# Substitutions in a minibinder against a Bacillus SPbeta phage nuclease

The binder covered a mixed surface of strands and loops, rich in both acidic and basic side chains, on the SPbeta phage DNA nuclease, a lipoprotein from Bacillus. The starting design, a 63-residue minibinder, met this surface with its second and third helices and the loop between them. All structures and reported effects came from computational prediction of the interface, and none was measured.

Target sequence: MVDVSLDRAVDGDTIKISYNGNVDTVRYLLVDTPETKKPDSCVQPYGEDASKRNKELVSSGKLQLEFDKGDRRDKYGRLLAYVYVDGKSVQETLLKEGLARVAYIYEPNTKYIDQFRKDEQEAKSEKLSIWSRNGYVTNRGFKGCVK

Starting binder: PVEFLERLLRGLGPEGYAMIERAADEAARANEDDDPDPNSPAVRFFYFLRRGLNRARRYYRRQ

Predicted structure:
């Protein structure tokens, strides 16, 4: 685990960090949250909720990263990591609250896939947040948007 | 090399830096569901751009 400082939260699954005077962008492994951008005045439900919750979590304590076995950066140069605040997984928290789906499962960056699917199923069974909207979450993302 | 890009990004000023940073973040986000060739000139350009942005960021601190 690597201790880092928060530079700023970008959205529900992406943050910018400072580490040894360097700045980097971290994309959370194995999760996807609804988008906060509105390219066509279209809002993905729970996107702002996920962004706000992520910001609360990563701002609340000591921020740490854990890398998996695979590539540490994606093709766009973002760090791929598991993120913890005071030892508690941010991904698991977002999944359990129904603010993220399990996504982008690319071997061998799959260390926590089984645990994350359990967390996701817990939120799904309780119809929390993204799971309260029939057909909204699919295996390809978040379907549609509302004004 | 990335050092030249860093110098250019520093020269844009904070508003110009923010625009380019946003474009890089949006490009990555928009293509998460696609599987573009990582060696394509466009993808390699965005990888390089992010490295330059990361290096230049300390001159454009954010609140």
């Amino acid at each position: 685990m690597v201790d880092v400082s928060l530079d700023r939260a970008v959205d529900g699954d992406t943050i910018k960090i400072s580490y040894n005077g360097n700045v980097d962008t971290v994309r959370y492994l194995l999760v996807d949250t609804p988008e906060t951008k509105k390219p066509d005045s279209c809002v993905q439900p729970y996107g702002e909720d996920a962004s706000k919750r992520n910001k609360e979590l990563v701002s609340s304590g000591k921020l740490q990263l854990e890398f998996d076995k695979g590539d540490r950066r994606d093709k766009y140069g973002r760090l791929l990591a598991y993120v913890y605040v005071d030892g508690k997984s941010v991904q698991e928290t977002l999944l359990k609250e129904g603010l993220a789906r399990v996504a982008y499962i690319y071997e061998p960056n799959t260390k926590y896939i089984d645990q994350f699917r359990k967390d996701e199923q817990e939120a799904k069974s309780e119809k929390l947040s993204i799971w309260s909207r029939n057909g909204y979450v699919t295996n390809r993302g978040f379907k549609g948007c509302v004004k | 090399p990335v050092e030249f890009l860093e110098r250019l990004l520093r020269g844009l000023g904070p508003e110009g830096y923010a625009m380019i940073e946003r474009a890089a973040d949006e490009a990555a986000r928009a293509n998460e569901d696609d599987d573009p060739d990582p060696n394509s000139p466009a993808v390699r350009f965005f990888y390089f751009l992010r490295r330059g942005l990361n290096r230049a960021r300390r001159y454009y601190r954010r609140q």

## Arg29Glu, Pro36Tyr and Arg50Ser

Combining Arg29Glu, Pro36Tyr and Arg50Ser gave a predicted loss against the starting design. Binder Arg29, in helix 2, had formed salt bridges with target Asp13, Asp32 and Glu35. Pro36 in the binder's loop had held target Lys75, and Arg50 in helix 3 had hydrogen-bonded to target Thr25 and the Tyr76 backbone. The mutant could not be placed reliably. Glutamate among acidic residues was a plausible cause, but no substitution could be blamed individually.

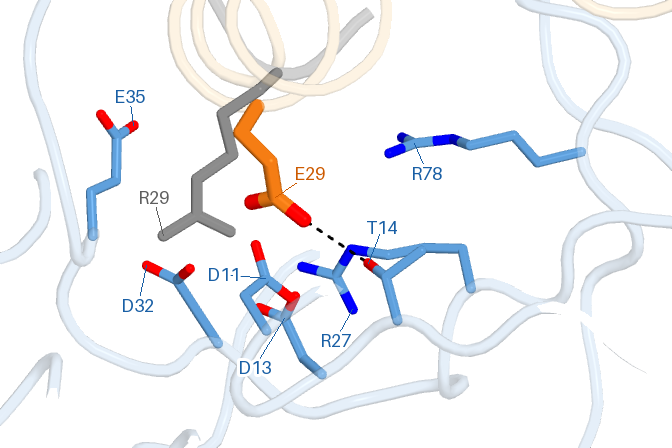
Arg29Glu near target Asp13, Arg27, Asp32 and Glu35, with the old side chain gray, the new one orange and target residues blue. The close-ups each come from a single predicted structure, whose polar contacts are dashed; the description keeps to bonds found in a majority of the models.

## Asn54Asp

Asn54Asp produced a large predicted loss. Binder Asn54, in helix 3, had rested against target Val23 and Asp24 and hydrogen-bonded to the latter. No dependable pose emerged for the mutant. Aspartate has nearly the same shape but lacks the amide donor, and in this setting its charge may have been repelled by Asp24.

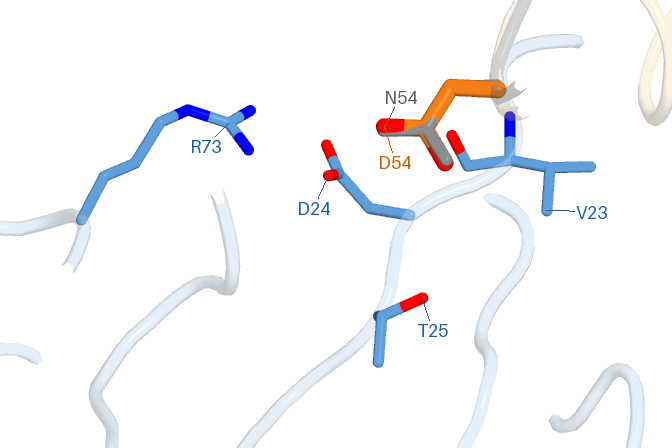
Asn54Asp overlaid on the earlier pose, beside target Val23, Asp24 and Thr25.

## Arg50Trp

With Arg50Trp, the predicted loss was large. Binder Arg50 had lain along target Gly77 and Arg78 while hydrogen-bonding to Thr25 and the Tyr76 backbone. The mutant's position on the target was uncertain. A rigid indole probably could not reproduce the reach and polar contacts of arginine.

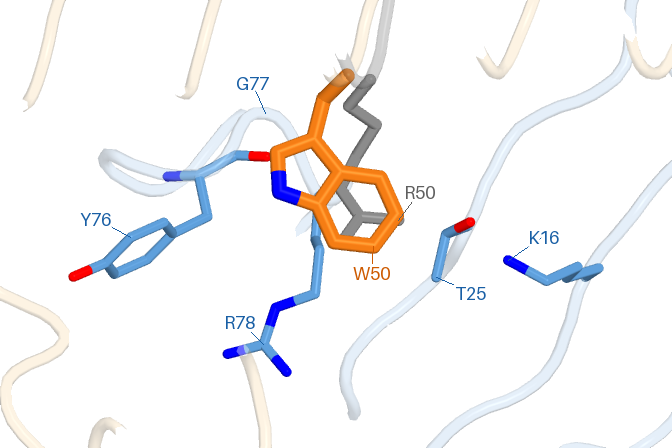
Arg50Trp overlaid on the earlier pose, among target Thr25, Tyr76, Gly77 and Arg78.

## Arg10Val, Asn54Asp and Arg58Val

Together, Arg10Val, Asn54Asp and Arg58Val yielded a predicted gain, and this mutant became the best design so far. Binder Asp54 remained near target Val23 and Asp24, but added a salt bridge to Lys16 and hydrogen bonds to Thr25. Further along helix 3, Val58 settled against target Asn22 and Val23, whereas Arg58 had only grazed Gly21. Position 10, in helix 1, made no lasting contact with either side chain.

Since Asn54Asp alone had fared badly, its effect evidently depended on one or both accompanying substitutions. Valine at 58 may have helped seat the helix, although this was not isolated.

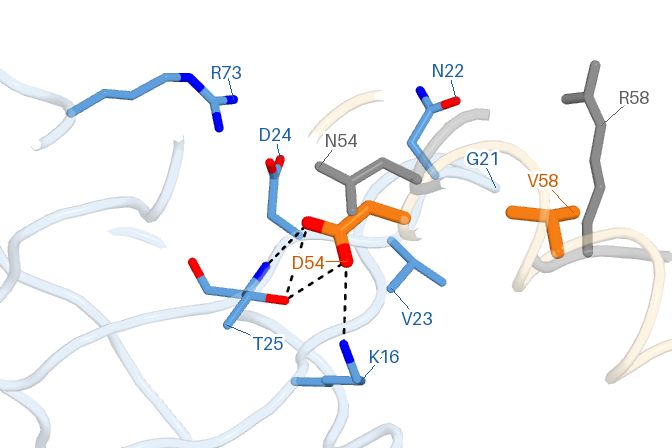
Asn54Asp and Arg58Val with target Lys16, Asn22, Val23, Asp24 and Thr25.

## Ala28Asp

Ala28Asp left the prediction essentially unchanged and was not kept. In binder helix 2, aspartate leaned on target Tyr76 as alanine had, suggesting room for a small charged group. Neighbouring binder Arg29 regained salt bridges to target Asp13 and Asp32, without net benefit.

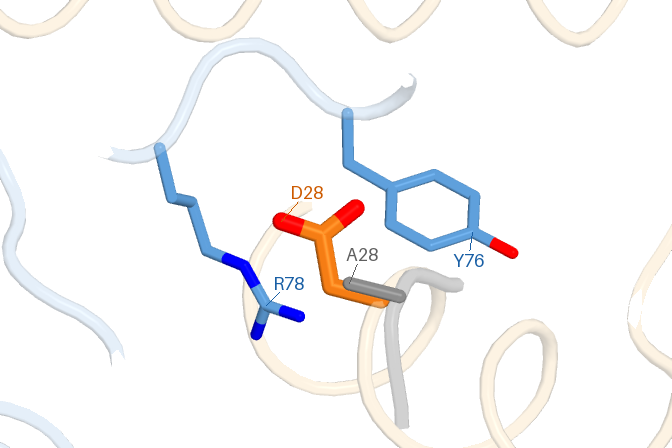
Ala28Asp beside target Tyr76 and Arg78.

## Asp54Lys

A large predicted loss followed Asp54Lys. Binder Asp54 had paired with target Lys16 and hydrogen-bonded to Thr25, and the mutant had no trustworthy pose. Lysine might have complemented target Asp24, but it is longer than aspartate or asparagine, cannot accept their hydrogen bonds, and would probably repel Lys16.

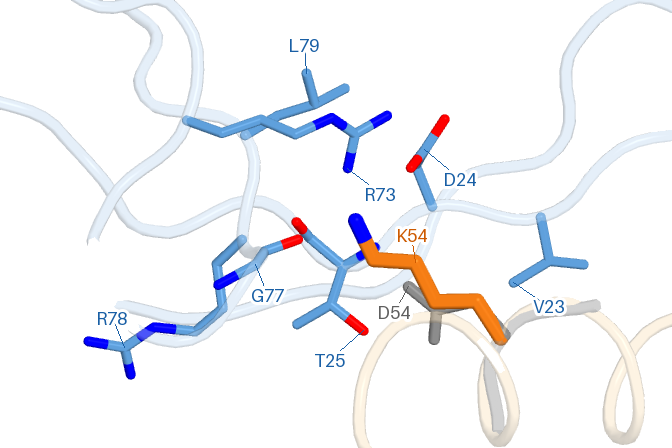
Asp54Lys overlaid on the earlier pose, near target Val23, Asp24, Thr25 and Arg78.

## Arg29Lys

Arg29Lys brought a predicted gain and was carried forward. In the best design so far, binder Arg29 had paired with target Asp11 and touched Glu35. Lysine stayed against Glu35, paired instead with Asp13 and Asp32, and hydrogen-bonded to the Thr33 backbone, despite lying near target Arg27. Binder Asp33 also gained a salt bridge to target Arg101.

The compact ammonium group may have fitted this acidic patch better than a broad guanidinium. The new pairings alone were an incomplete explanation, because arginine had made them in the Ala28Asp mutant without improvement.

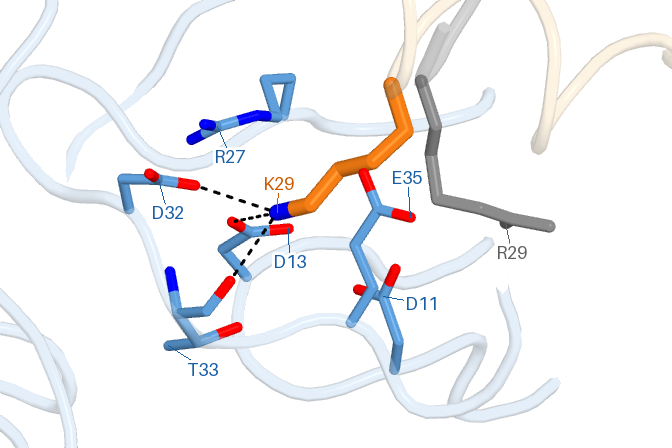
Arg29Lys among target Asp11, Asp13, Asp32, Thr33 and Glu35.

## Lys29Val, Asp33Trp and Arg51Asp

The mutant carrying Lys29Val, Asp33Trp and Arg51Asp showed a large predicted loss. Valine removed the positive charge facing the acidic patch. Tryptophan replaced binder Asp33, which had engaged target Arg101, Tyr104 and Arg140 from helix 2, and aspartate replaced the helix 3 arginine lying against target Arg73 and Gly77. No convincing complex was obtained, and the contributions could not be separated.

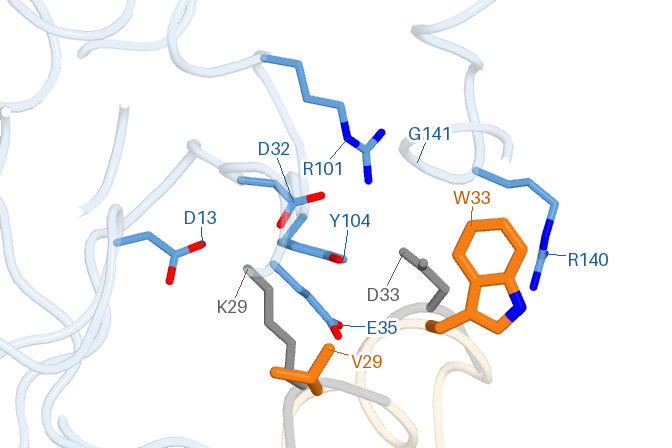
Lys29Val and Asp33Trp overlaid on the earlier pose, with target Asp13, Asp32, Arg101 and Tyr104.

## Asp33Gly

Asp33Gly made no appreciable difference to the prediction and was not adopted. The salt bridge to target Arg101 and the hydrogen bonds to Tyr104 and Arg140 disappeared, leaving glycine only brushing Tyr104 and Tyr106. These polar contacts therefore seemed dispensable, perhaps because water could satisfy the same groups.

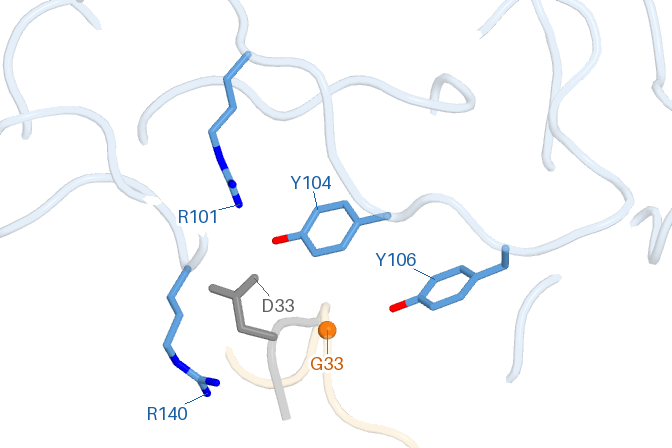
Asp33Gly near target Arg101, Tyr104, Tyr106 and Arg140.

## Lys29Leu

For Lys29Leu, the result was a predicted loss. Binder Leu29 still touched target Glu35 but could neither pair with Asp13 and Asp32 nor hydrogen-bond to Thr33. The links from binder Asp33 to target Arg101 and from binder Arg50 to target Thr25 also lapsed. Hydrocarbon contact apparently could not replace a positive charge at this acidic patch.

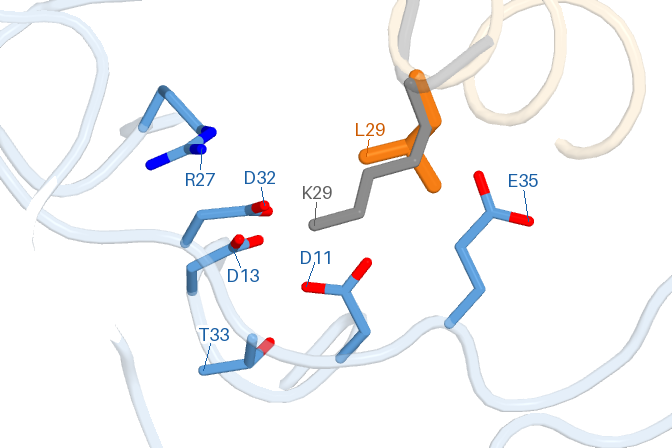
Lys29Leu with target Asp13, Asp32, Thr33 and Glu35.

## Arg50Asn

Arg50Asn led to a predicted loss. Binder Arg50 had hydrogen-bonded to target Thr25 and stretched across Tyr76, Gly77 and Arg78, whereas asparagine made only a hydrogen bond to the Tyr76 backbone. Removing the positive charge near target Lys16 did not compensate. Taken with Arg50Trp, this suggested a need for length and flexibility as well as polarity.

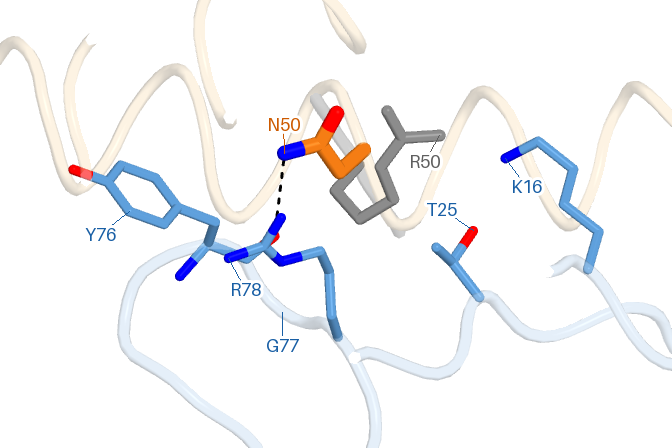
Arg50Asn with target Lys16, Thr25, Tyr76, Gly77 and Arg78.

## Ala28Trp

Ala28Trp incurred a large predicted loss. Binder Trp28 met target Tyr76, as alanine had, and found no new partner, while binder Asp33 lost its salt bridge to target Arg101. That contact had appeared dispensable, so the contacts did not explain the size of the effect. The bulky ring may have disturbed the seating of helix 2.

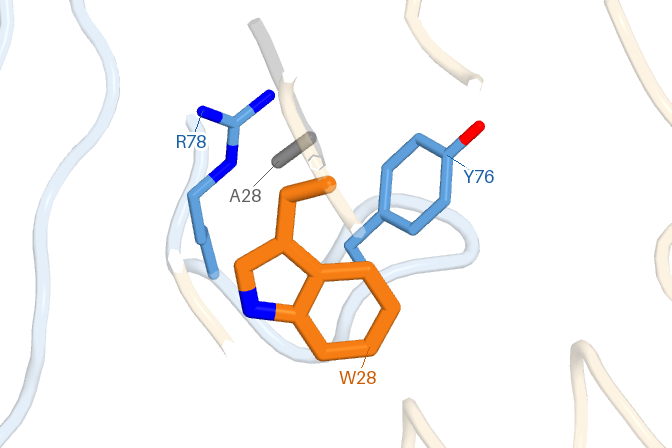
Ala28Trp next to target Tyr76 and Arg78.

## Ala28Tyr

Introducing Ala28Tyr resulted in a predicted loss. Binder Tyr28 lay against target Tyr76, and binder Phe46 also came into contact with that ring, so no missing contact accounted for the decline. With aspartate tolerated and tryptophan worse than tyrosine, size seemed the likeliest constraint at position 28.

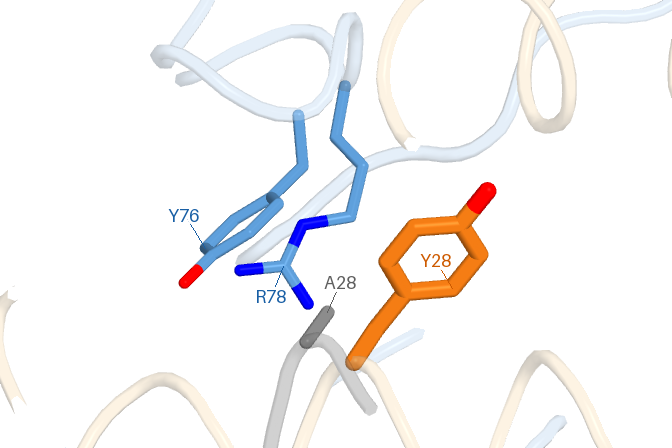
Ala28Tyr alongside target Tyr76 and Arg78.

## Glu21Arg, Ala28Leu and Ala30Tyr

Glu21Arg, Ala28Leu and Ala30Tyr, all in binder helix 2, together caused a large predicted loss. Glu21 had formed salt bridges with target Arg8 and Lys16, Ala28 had contacted Tyr76, and Ala30 had scarcely reached Glu35. The mutant's binding mode was unresolved. Charge repulsion at 21 and crowding at 28 were both plausible, but neither was isolated.

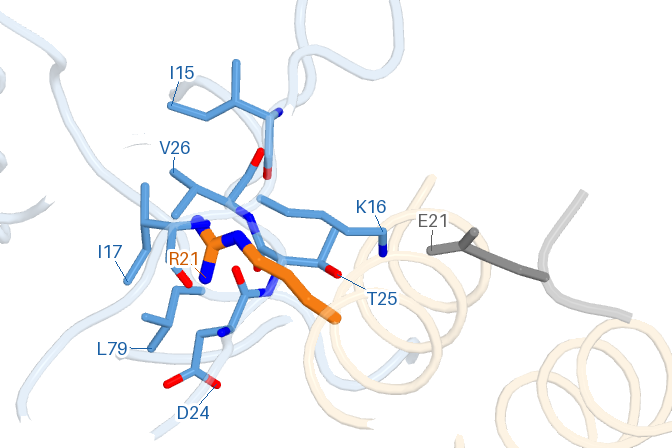
Glu21Arg overlaid on the earlier pose, near target Lys16, Asp24 and Thr25.

## Asn31Gly

Asn31Gly gave a predicted gain, making this mutant the best design so far. Binder Asn31, in helix 2, had pressed against target Tyr76; glycine hardly reached it, and binder Phe46 now contacted the ring. Binder Lys29 picked up target Asp11 while releasing Asp32 and Thr33, and binder Asp33 let go of target Arg101.

Although glycine usually destabilizes helices, removing the side chain may have given Tyr76 room to settle. The Phe46 contact was unlikely to be the whole reason, since it had also appeared with Ala28Tyr.

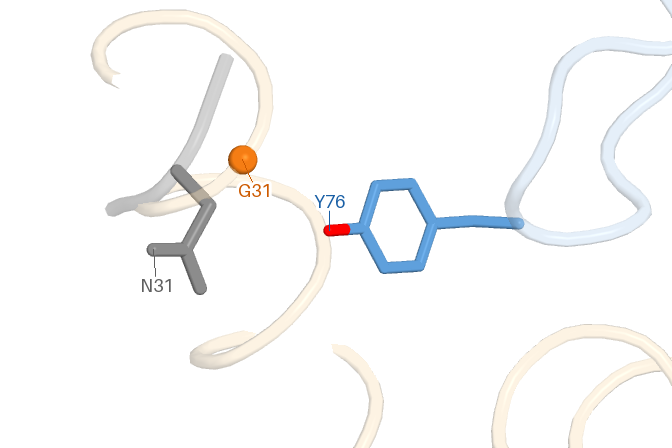
Asn31Gly beside target Tyr76.

## Pro36Lys

The outcome of Pro36Lys was a large predicted loss. Binder Pro36 had rested on target Lys75 and hydrogen-bonded to it through the backbone. Lys36 made no persistent contact, and neighbouring binder Asp35 lost its salt bridge to Lys75. In helix 3, Arg51 and Val58 also parted from target Gly77 and Val23, respectively. Proline had probably held the loop in shape, whereas lysine added flexibility and a charge likely to repel Lys75.

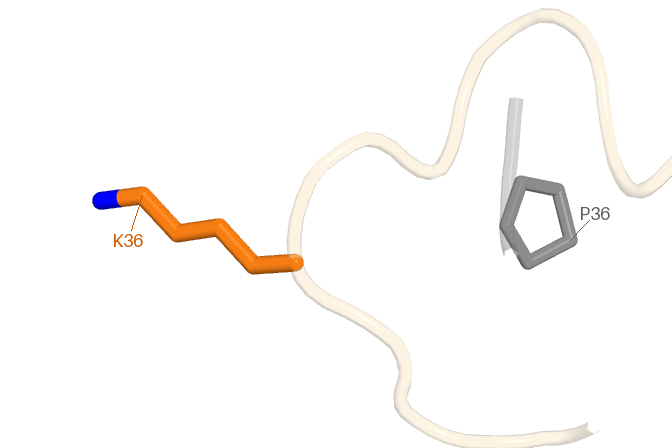
Pro36Lys, with the old binder overlaid on the new pose and no target residue close enough to be drawn.

## The resulting design and the preferences of the target

The best design overall carried Arg10Val, Arg29Lys, Asn31Gly, Asn54Asp and Arg58Val. It had a confidently modelled interface and represented a large predicted gain over the start.

Final binder: PVEFLERLLVGLGPEGYAMIERAADEAAKAGEDDDPDPNSPAVRFFYFLRRGLDRARVYYRRQ

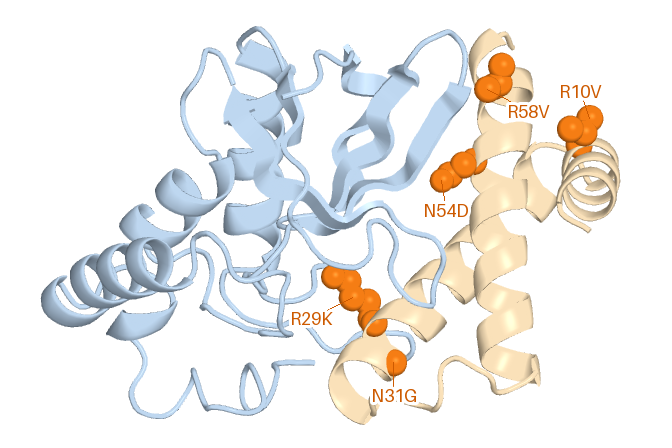
The whole final complex, with the target pale blue, the binder pale orange and side chains that differ from the start as orange spheres.

On binder helix 2, the predictions favored a positive charge at 29, lysine over arginine, facing the acidic patch around target Asp11 and Asp13. Beside target Tyr76 they favored small residues: alanine or aspartate at 28 and glycine at 31. Asp33 could be spared. Binder Glu32 paired with target Arg27 and Arg78, and binder Glu21 with target Lys16, but neither was tested alone.

In the binder's loop, the predictions favored proline at 36, which joined Asp35 and Pro38 around target Lys75. On helix 3, they favored the long, flexible Arg50 across target Thr25 and the Tyr76 to Arg78 loop. Aspartate at 54, engaging target Lys16 and Thr25, was favored only in company with valines at 10 and 58, the latter resting on target Val23.

The choices to avoid, on these predictions, were aromatic bulk at 28, leucine in place of the charge at 29, tryptophan or asparagine at 50, lysine at 36 or 54, and Asn54Asp on its own.